The target is a DUF4402 domain-containing protein from Alteromonas, and the sequence shown may be a single domain of it. Its site consists largely of β-strands, including segments at both ends of the chain, which a 63-residue minibinder meets through strand pairing and side-chain packing.

Target sequence: MKKRLVSLALLSTLSASTIAANSTFQATVNAISDAAIAQTTALHFGAMQPTSGAVCTMDNTGAVTGSCDATNANIAIGLITVSGLTANVPLNVTVTGQAGTNVSFLSEFDINGAVGTHENNPDNTAIAVTTNGTGDNLTLDVYGQMTVTTALTPGDSYTANYIVDVSFQ

Starting binder: SMVFEVTVTLDGRPRRYRLRITAEGAELEADDDDPDAERAAARVREALEKGPPTYRGRYPVSN

Here is the predicted structure of the unmutated complex.
């Protein structure tokens, strides 16, 4: 069995240590260059008390407690799908809540489709995982706390945002 | 010199190669009869030069 060497003809000189930190990661990214991230279910806390300082807490089943109506039909845990992955891909996953108009969101999240159990991960914290190949996807359950930062007008809907970052390691 | 195992997806199929890094540059080791070796090397070069990609989304949360 004969082998050949194909030059990469790099435009810049990279150090061995820089390449070691990058090359498995970047080659893994090339292997899954069609990976896509999409929202499957929008995160919704339902109806909240309109008073500044009100806090609604959602757990990883989507159940809410606090200054909110646990029976509201709009309540939904957030679901994010990262598709186009294969098994044994090392990733860093971060979810970060943001302030919005009159409300602020502090995230908490679970990672499914990776080796081991990754539940109750804290806001703005990179979680290193390796994909296990189940369904060829990672899914993220996004929940946490919404806080009323400025009193709401009853009947109006208010929105904050969260950021999902998935980087290959 | 360092050697890494890399996976390159071409036409929806993952392919495995060895990436050799030396002071003179970087080379991809492939079977002599691999018709895709140059394409794979170009993909690895692009990834190394552009840096690790990040997939980022901004999503609403409502009440």
């Amino acid at each position: 069995m004969k082998k050949r060497l194909v030059s990469l003809a790099l435009l810049s000189t990279l150090s061995a240590s820089t390449i070691a930190a990058n090359s498995t990661f970047q080659a893994t990214v090339n292997a899954i260059s069609d990976a896509a991230i999409a929202q499957t279910t929008a995160l919704h806390f339902g109806a909240m008390q309109p008073t500044s300082g009100a806090v609604c807490t959602m757990d990883n089943t989507g159940a809410v407690t606090g200054s909110c109506d646990a029976t509201n039909a709009n309540i939904a845990i957030g679901l994010i799908t990262v598709s186009g992955l294969t098994a044994n891909v090392p990733l860093n996953v971060t979810v970060t809540g943001q302030a919005g108009t009159n409300v602020s969101f502090l995230s908490e999240f679970d990672i499914n489709g990776a080796v081991g159990t990754h539940e109750n991960n804290p806001d703005n914290t990179a979680i290193a995982v390796t994909t296990n190949g189940t369904g060829d996807n990672l899914t993220l359950d996004v929940y946490g706390q919404m806080t009323v930062t400025t009193a709401l007008t009853p009947g109006d809907s208010y929105t904050a945002n969260y950021i999902v970052d998935v980087s290959f390691q | 010199s360092m050697v890494f195992e890399v996976t390159v997806t071409l036409d929806g199929r993952p392919r495995r190669y060895r990436l050799r890094i030396t002071a003179e540059g970087a080379e991809l080791e492939a079977d002599d009869d691999d018709p895709d070796a140059e394409r794979a090397a170009a993909r690895v070069r692009e990834a190394l030069e552009k840096g690790p990609p990040t997939y980022r989304g901004r999503y609403p949360v409502s009440n």

Nothing here has been tested experimentally: the structures and all effects on binding are model predictions. Each trial edits the reference, meaning the best binder so far, and is compared with it.

## Trial 1

L19→Q + E29→D + L48→V changes binder residues that touch target L8, K3/L5 and L10, respectively. The variant ranks lower, and the model cannot place it reliably. Shorter or more polar side chains may cover the target's leucines less well, though the edits cannot be separated.

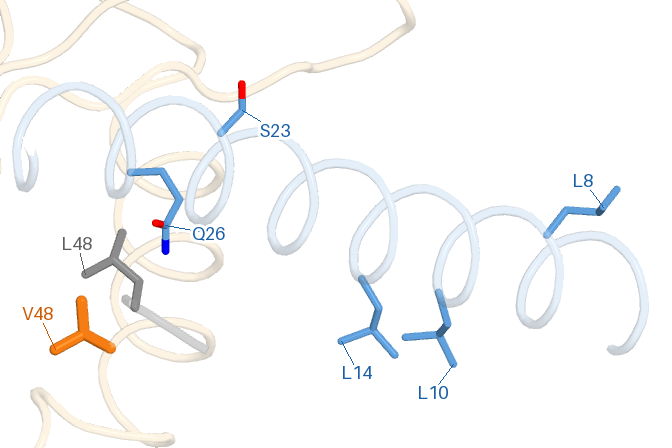
L48→V is shown near target L8, L10 and L14, with the old side chain gray, the new one orange and target residues blue. In every panel, a dashed line is a polar contact in that particular model; the text counts only contacts that most of the models share.

## Trial 2

In A26→K + P53→I + Y55→L, the original alanine pairs with target L8 and touches L10, the proline meets target F168, and the tyrosine lies against target A35 and F168. Predicted affinity is higher, and this becomes the reference.

In a shifted pose, binder K26 hydrogen-bonds to the backbone of target Q169, while L55 preserves the tyrosine's contacts. Binder I53 reaches target V29 and forms a backbone hydrogen bond with F168. Unlike proline, isoleucine has a backbone NH, so extended strand pairing may contribute to the shared gain.

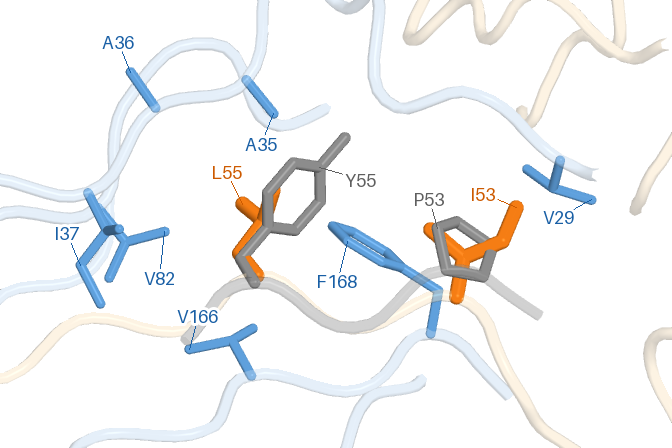
Y55→L and P53→I are shown with target V29, A35, V166 and F168.

## Trial 3

The edits are F4→Y + I53→A + Y59→L + P60→S. Binder F4 and I53 both contact target F168, Y59 rests among target Q39, I80, Y162 and V164, and P60 only grazes the site. The predicted loss is large, with no dependable placement. Reduced nonpolar bulk at binder positions 53 and 59 is one possible cause.

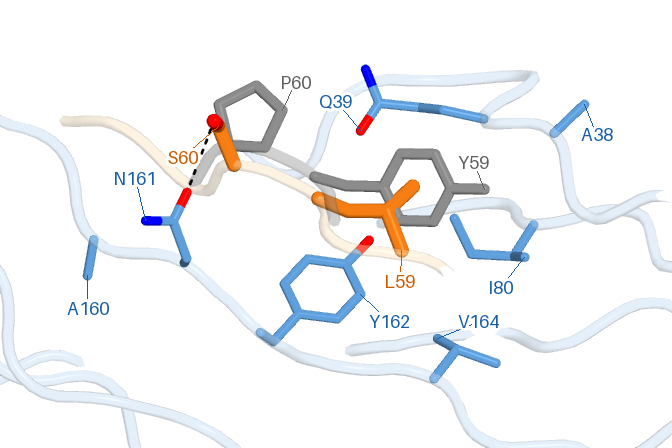
Y59→L and P60→S appear beside target Q39, I80, Y162 and V164.

## Trial 4

R45→N shortens a binder helix residue lying against target L8 and L10. The ranking is essentially unchanged, so the reference stays. Asparagine retains L8 but not L10, suggesting that arginine's reach and charge add little here.

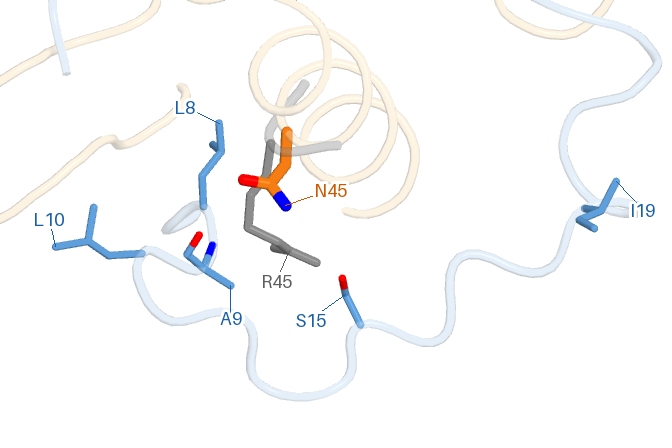
R45→N is shown near target L8, A9 and L10.

## Trial 5

This trial makes T9→I + R45→W + L48→Y + I53→M. Binder T9 pairs with target Q26, R45 touches target L8 and L10, L48 brushes target L8 and V29, and I53 contacts target V29 and F168. The combination comes out behind in the prediction.

The new tryptophan reaches target A9 and L11, and the tyrosine reaches F168 and Q169. However, binder I9 has no lasting contact and M53 stops packing against target F168, losses that may outweigh the additions.

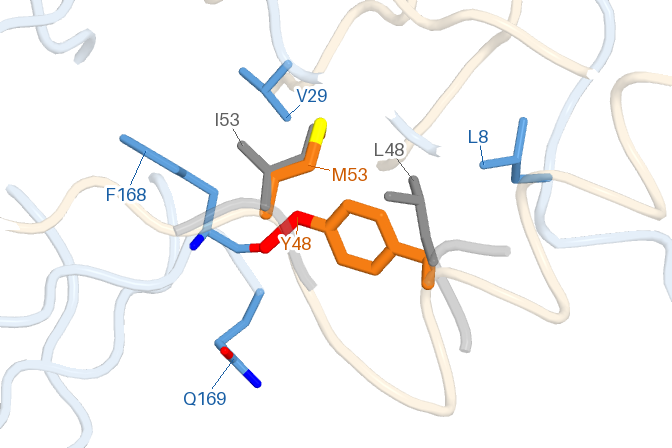
I53→M and L48→Y are drawn with target V29, F168 and Q169.

## Trial 6

In I21→A + E29→K + R58→V + S62→T, binder I21 initially touches target V89 and F168, and E29 touches target K3 and L5. Binder R58 hydrogen-bonds to target Q98 and N161, and S62 to target T159. Predicted affinity is far lower.

Alanine disengages, lysine keeps only target L5, and those side-chain hydrogen bonds disappear. Placing a positive charge near target K3 may add to the cost, but no edit is isolated.

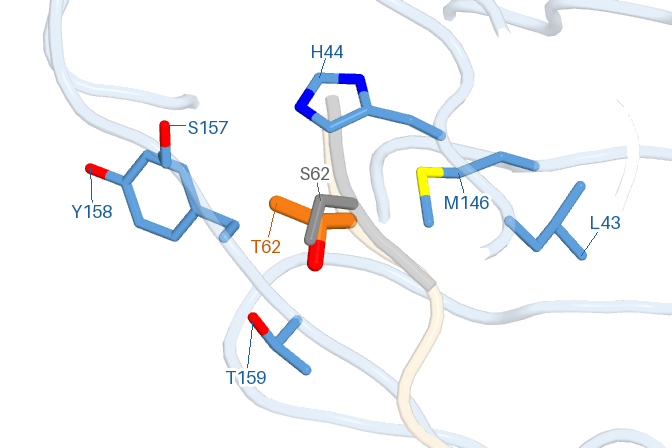
S62→T is shown among target L43, H44 and T159.

## Trial 7

E29→P + R56→H + Y59→K replaces the binder's glutamate beside target K3 and L5, its salt bridge to target D165, and its ring against target I80 and V164. The variant ranks much lower and has no trustworthy pose. Proline may disrupt the binder's strand, histidine is a poor salt-bridge partner, and lysine brings charge to a largely nonpolar patch.

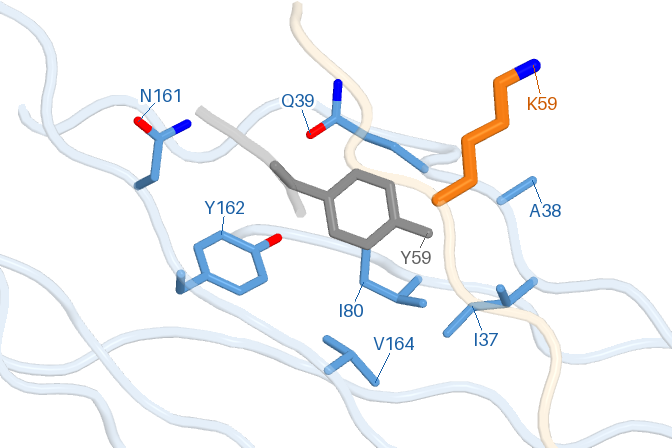
Y59→K, with the variant laid onto the earlier design's pose, is shown near target I80, Y162 and V164.

## Trial 8

For I21→M + D32→N + E38→Q, the outgoing isoleucine contacts target V89 and F168, the aspartate engages target K2 and R4, and the glutamate forms a salt bridge with R4. These edits are expected to hurt.

The pose moves, methionine keeps only target F168, and neither amide holds a stable contact. Neutralizing the acids probably weakens attraction to the target's basic N-terminus.

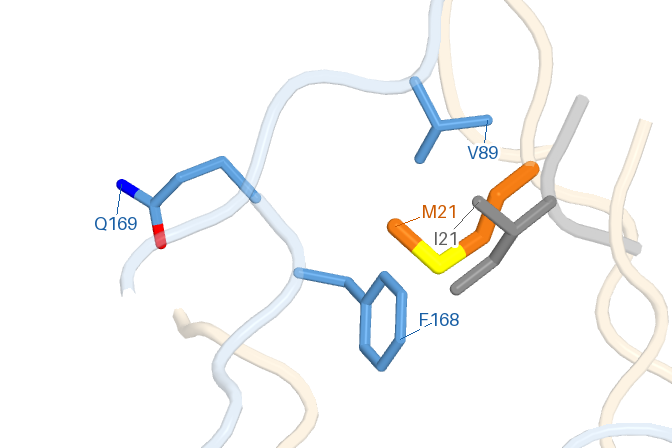
I21→M appears with target V89, F168 and Q169.

## Trial 9

L10→M alters a binder strand residue that touches target F25. Predicted affinity is about level, and the edit is not kept. Methionine meets the same ring, apparently as an equivalent nonpolar partner.

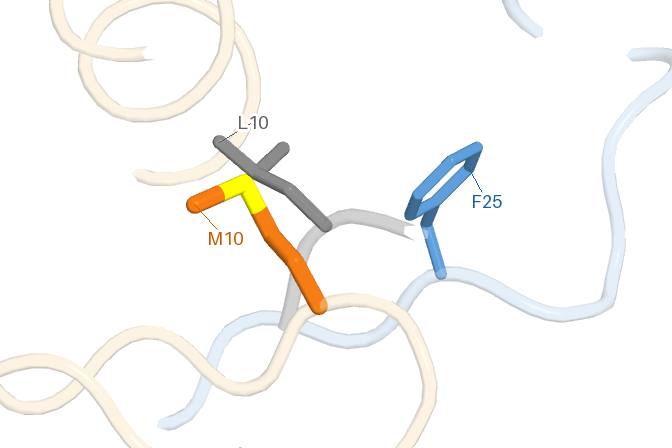
L10→M is shown beside target F25.

## Trial 10

V8→Y + E29→F + R58→K changes a binder valine skimming target Q26 and A27, the glutamate at target K3 and L5, and the arginine hydrogen-bonded to target Q98 and N161. The result is a predicted loss.

The binder shifts and its new tyrosine contacts target F25 and A27, but phenylalanine finds no stable partner and lysine loses the hydrogen bonds. Binder L19 also leaves target L8, so a looser hold on the N-terminal strand may be responsible.

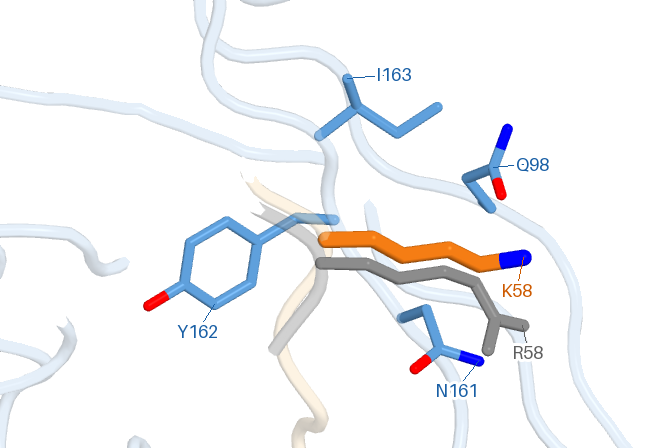
R58→K is drawn with target Q98, N161 and I163.

## Trial 11

The edits are S1→H + E27→M + L55→I + G57→F. Binder S1 lightly touches target T86, E27 meets target L5, L55 contacts target A35 and F168, and G57 pairs with target V164. The variant falls far behind in the prediction, and its placement is uncertain. A ring replacing glycine could crowd the paired strands, although the other edits may contribute.

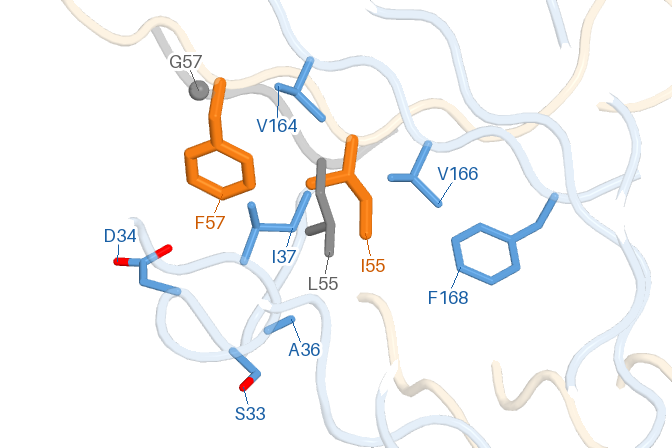
L55→I and G57→F are shown near target I37, V164, V166 and F168.

## Trial 12

In T22→S + L55→Y + R58→E + Y59→F, binder T22 starts at the margin of target V89, and L55 against target A35 and F168. Binder R58 hydrogen-bonds to target Q98 and N161, while Y59 lies against target I80, Y162 and V164. The set ranks higher and is carried forward.

The restored binder Y55 hydrogen-bonds to target S33, and both it and F59 reach target I37. Binder E58 keeps a hydrogen bond to target N161, while S22 remains peripheral and neighboring A23 pairs with target N88. Better aromatic coverage of target I37 is a plausible part of this joint gain.

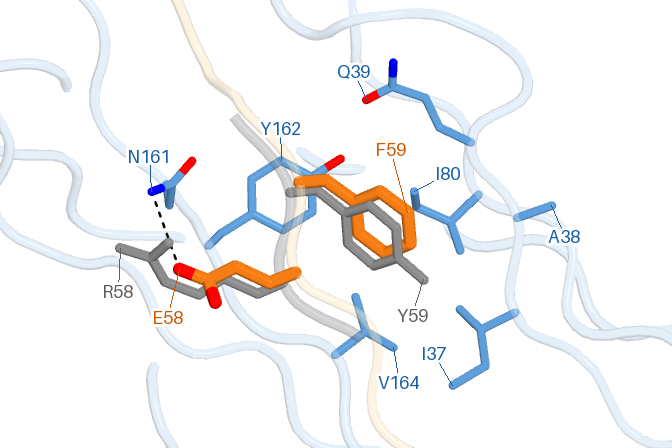
Y59→F and R58→E appear among target I37, I80, N161 and V164.

## Trial 13

G57→K adds a side chain where the binder's backbone pairs with target V164. Alone, it is expected to hurt greatly. Lysine keeps that pairing and contacts target I37, hydrogen-bonding to its backbone, but binder Y55 loses I37. The long, charged chain probably intrudes on packing that glycine leaves room for.

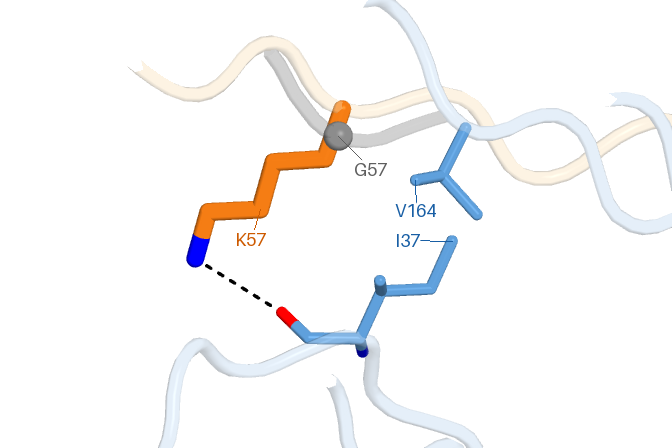
G57→K is shown with target I37 and V164.

## Trial 14

This trial makes E5→K + E46→G + F59→I + P60→A. Binder E5 pairs with target I32, F59 covers a patch including target I37, A38 and I80, and E46 and P60 make only glancing contacts. Predicted affinity is much lower.

Isoleucine no longer reaches target I37 or A38, and in the altered pose binder K26 separates from target L8. Losing the ring may matter, as may greater backbone flexibility from adding glycine and removing proline.

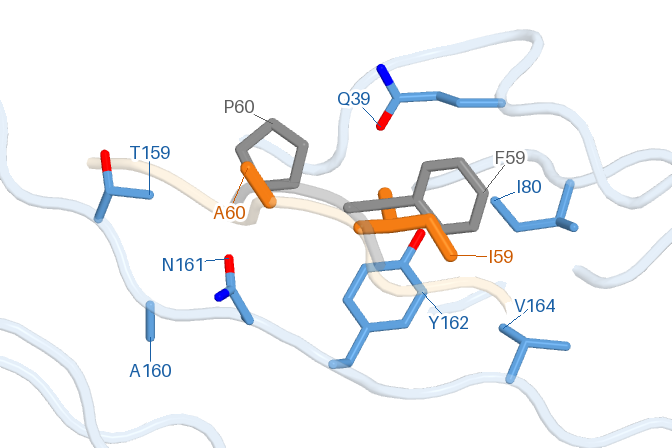
F59→I and P60→A are drawn near target Q39, I80, Y162 and V164.

## Trial 15

L10→I changes a binder residue that has no persistent target contact in the current reference. It comes out ahead in the prediction and becomes the reference.

Isoleucine touches target F25, as does binder R39, and binder V8 gains target A27. Since methionine earlier reached F25 without benefit, the advantage may lie in isoleucine's β-branched shape, which suits strands.

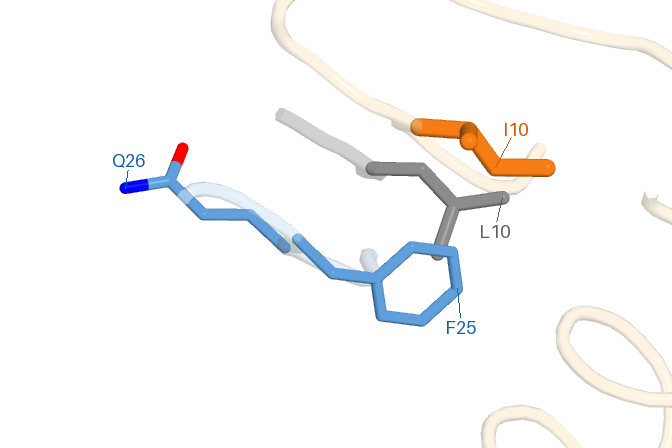
L10→I appears beside target F25 and Q26.

## Trial 16

G57→K is applied to the updated reference, whose glycine still pairs with target V164. It ranks far lower. Lysine again contacts target I37 while binder Y55 loses it, supporting the inference that this space is best left open.

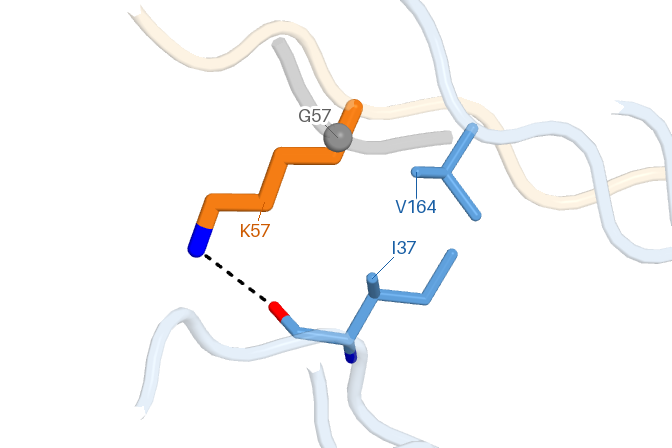
G57→K is drawn beside target I37 and V164.

## Trial 17

P60→S replaces a binder proline only loosely touching target Q39, L43 and T159–Y162. Predicted affinity is lower. Serine adds a hydrogen bond to target N161, but binder S62 loses its bond to target T159. Proline may serve mainly by holding the backbone in shape.

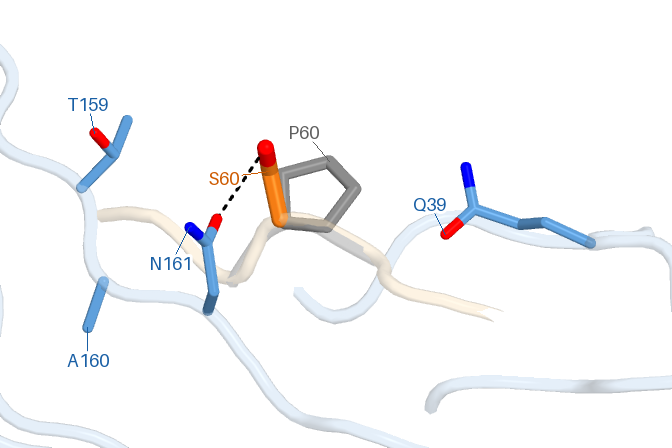
P60→S is shown near target Q39, T159 and N161.

## Trial 18

G51→D edits a binder loop residue with no regular target partner. The prediction is effectively a tie, and the reference stands. Aspartate also stays clear of the target, which probably explains the tolerance.

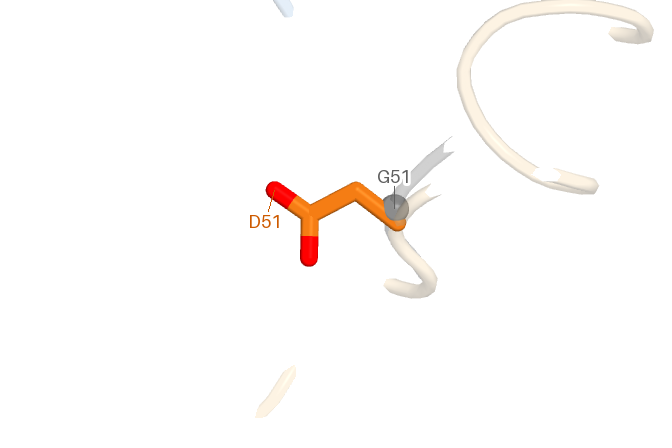
G51→D is shown with no target residue close enough to draw.

## Trial 19

In G57→K + P60→S + N63→Q, the glycine pairs with target V164, the proline skims target T159–Y162, and the asparagine contacts target M48, M146, S157 and Y158. A large predicted loss follows.

Glutamine hydrogen-bonds to the backbone of target M48 but loses S157, serine bonds to target N161, and binder Y55 again loses target I37. The first two edits each rank lower alone, so glutamine need not be at fault.

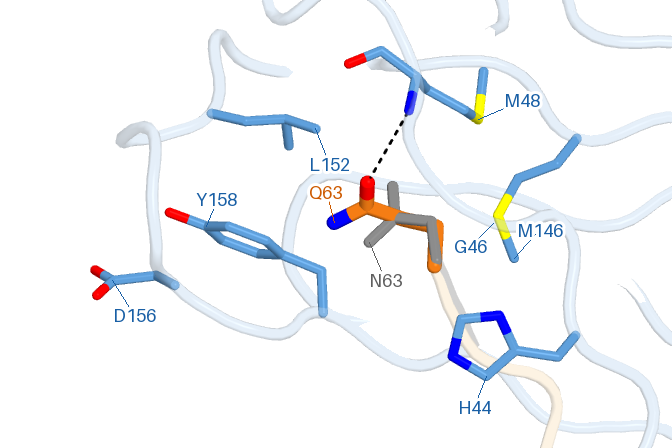
N63→Q appears among target M48, M146 and Y158.

## The resulting design

The best design comes from trial 15 and ranks far above the start, with a confidently predicted interface. It carries L10→I + T22→S + A26→K + P53→I + R58→E + Y59→F, with position 55 back to tyrosine.

Final binder: SMVFEVTVTIDGRPRRYRLRISAEGKELEADDDDPDAERAAARVREALEKGPITYRGEFPVSN

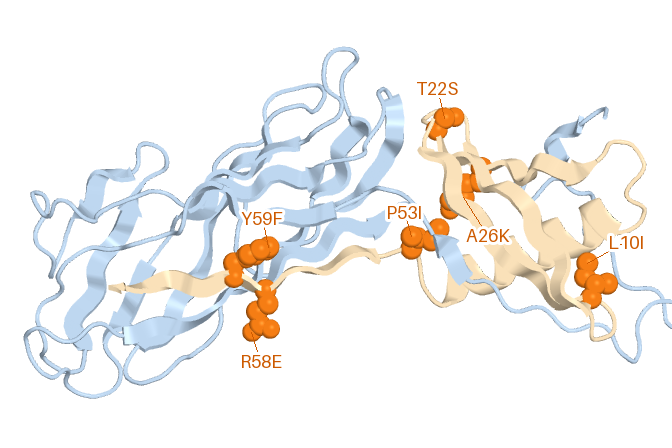
The whole final complex shows the target in pale blue, the binder in pale orange and side chains that differ from the start as orange spheres.

The predictions favor a binder that pairs along both ends of the target. Binder residues 53–63 follow target Y158–F168, with I53 extending the pairing, aromatic rings at 55 and 59 against target I37, and V61 among target L43, F45 and F105. Binder residues 26–32 follow target K2–L8, with acidic D31 and E38 facing target K3 and R4, while binder R56 complements target D165. These preferences rest on modelled contacts and combined edits.

Single edits give firmer support to glycine at binder position 57, proline at 60 and isoleucine at 10, beside target F25, while positions 45 and 51 tolerate the changes tried. The predictions argue most clearly against bulk at 57 and, more tentatively, against losing the ring at 59 or neutralizing the acids near the target's N-terminus.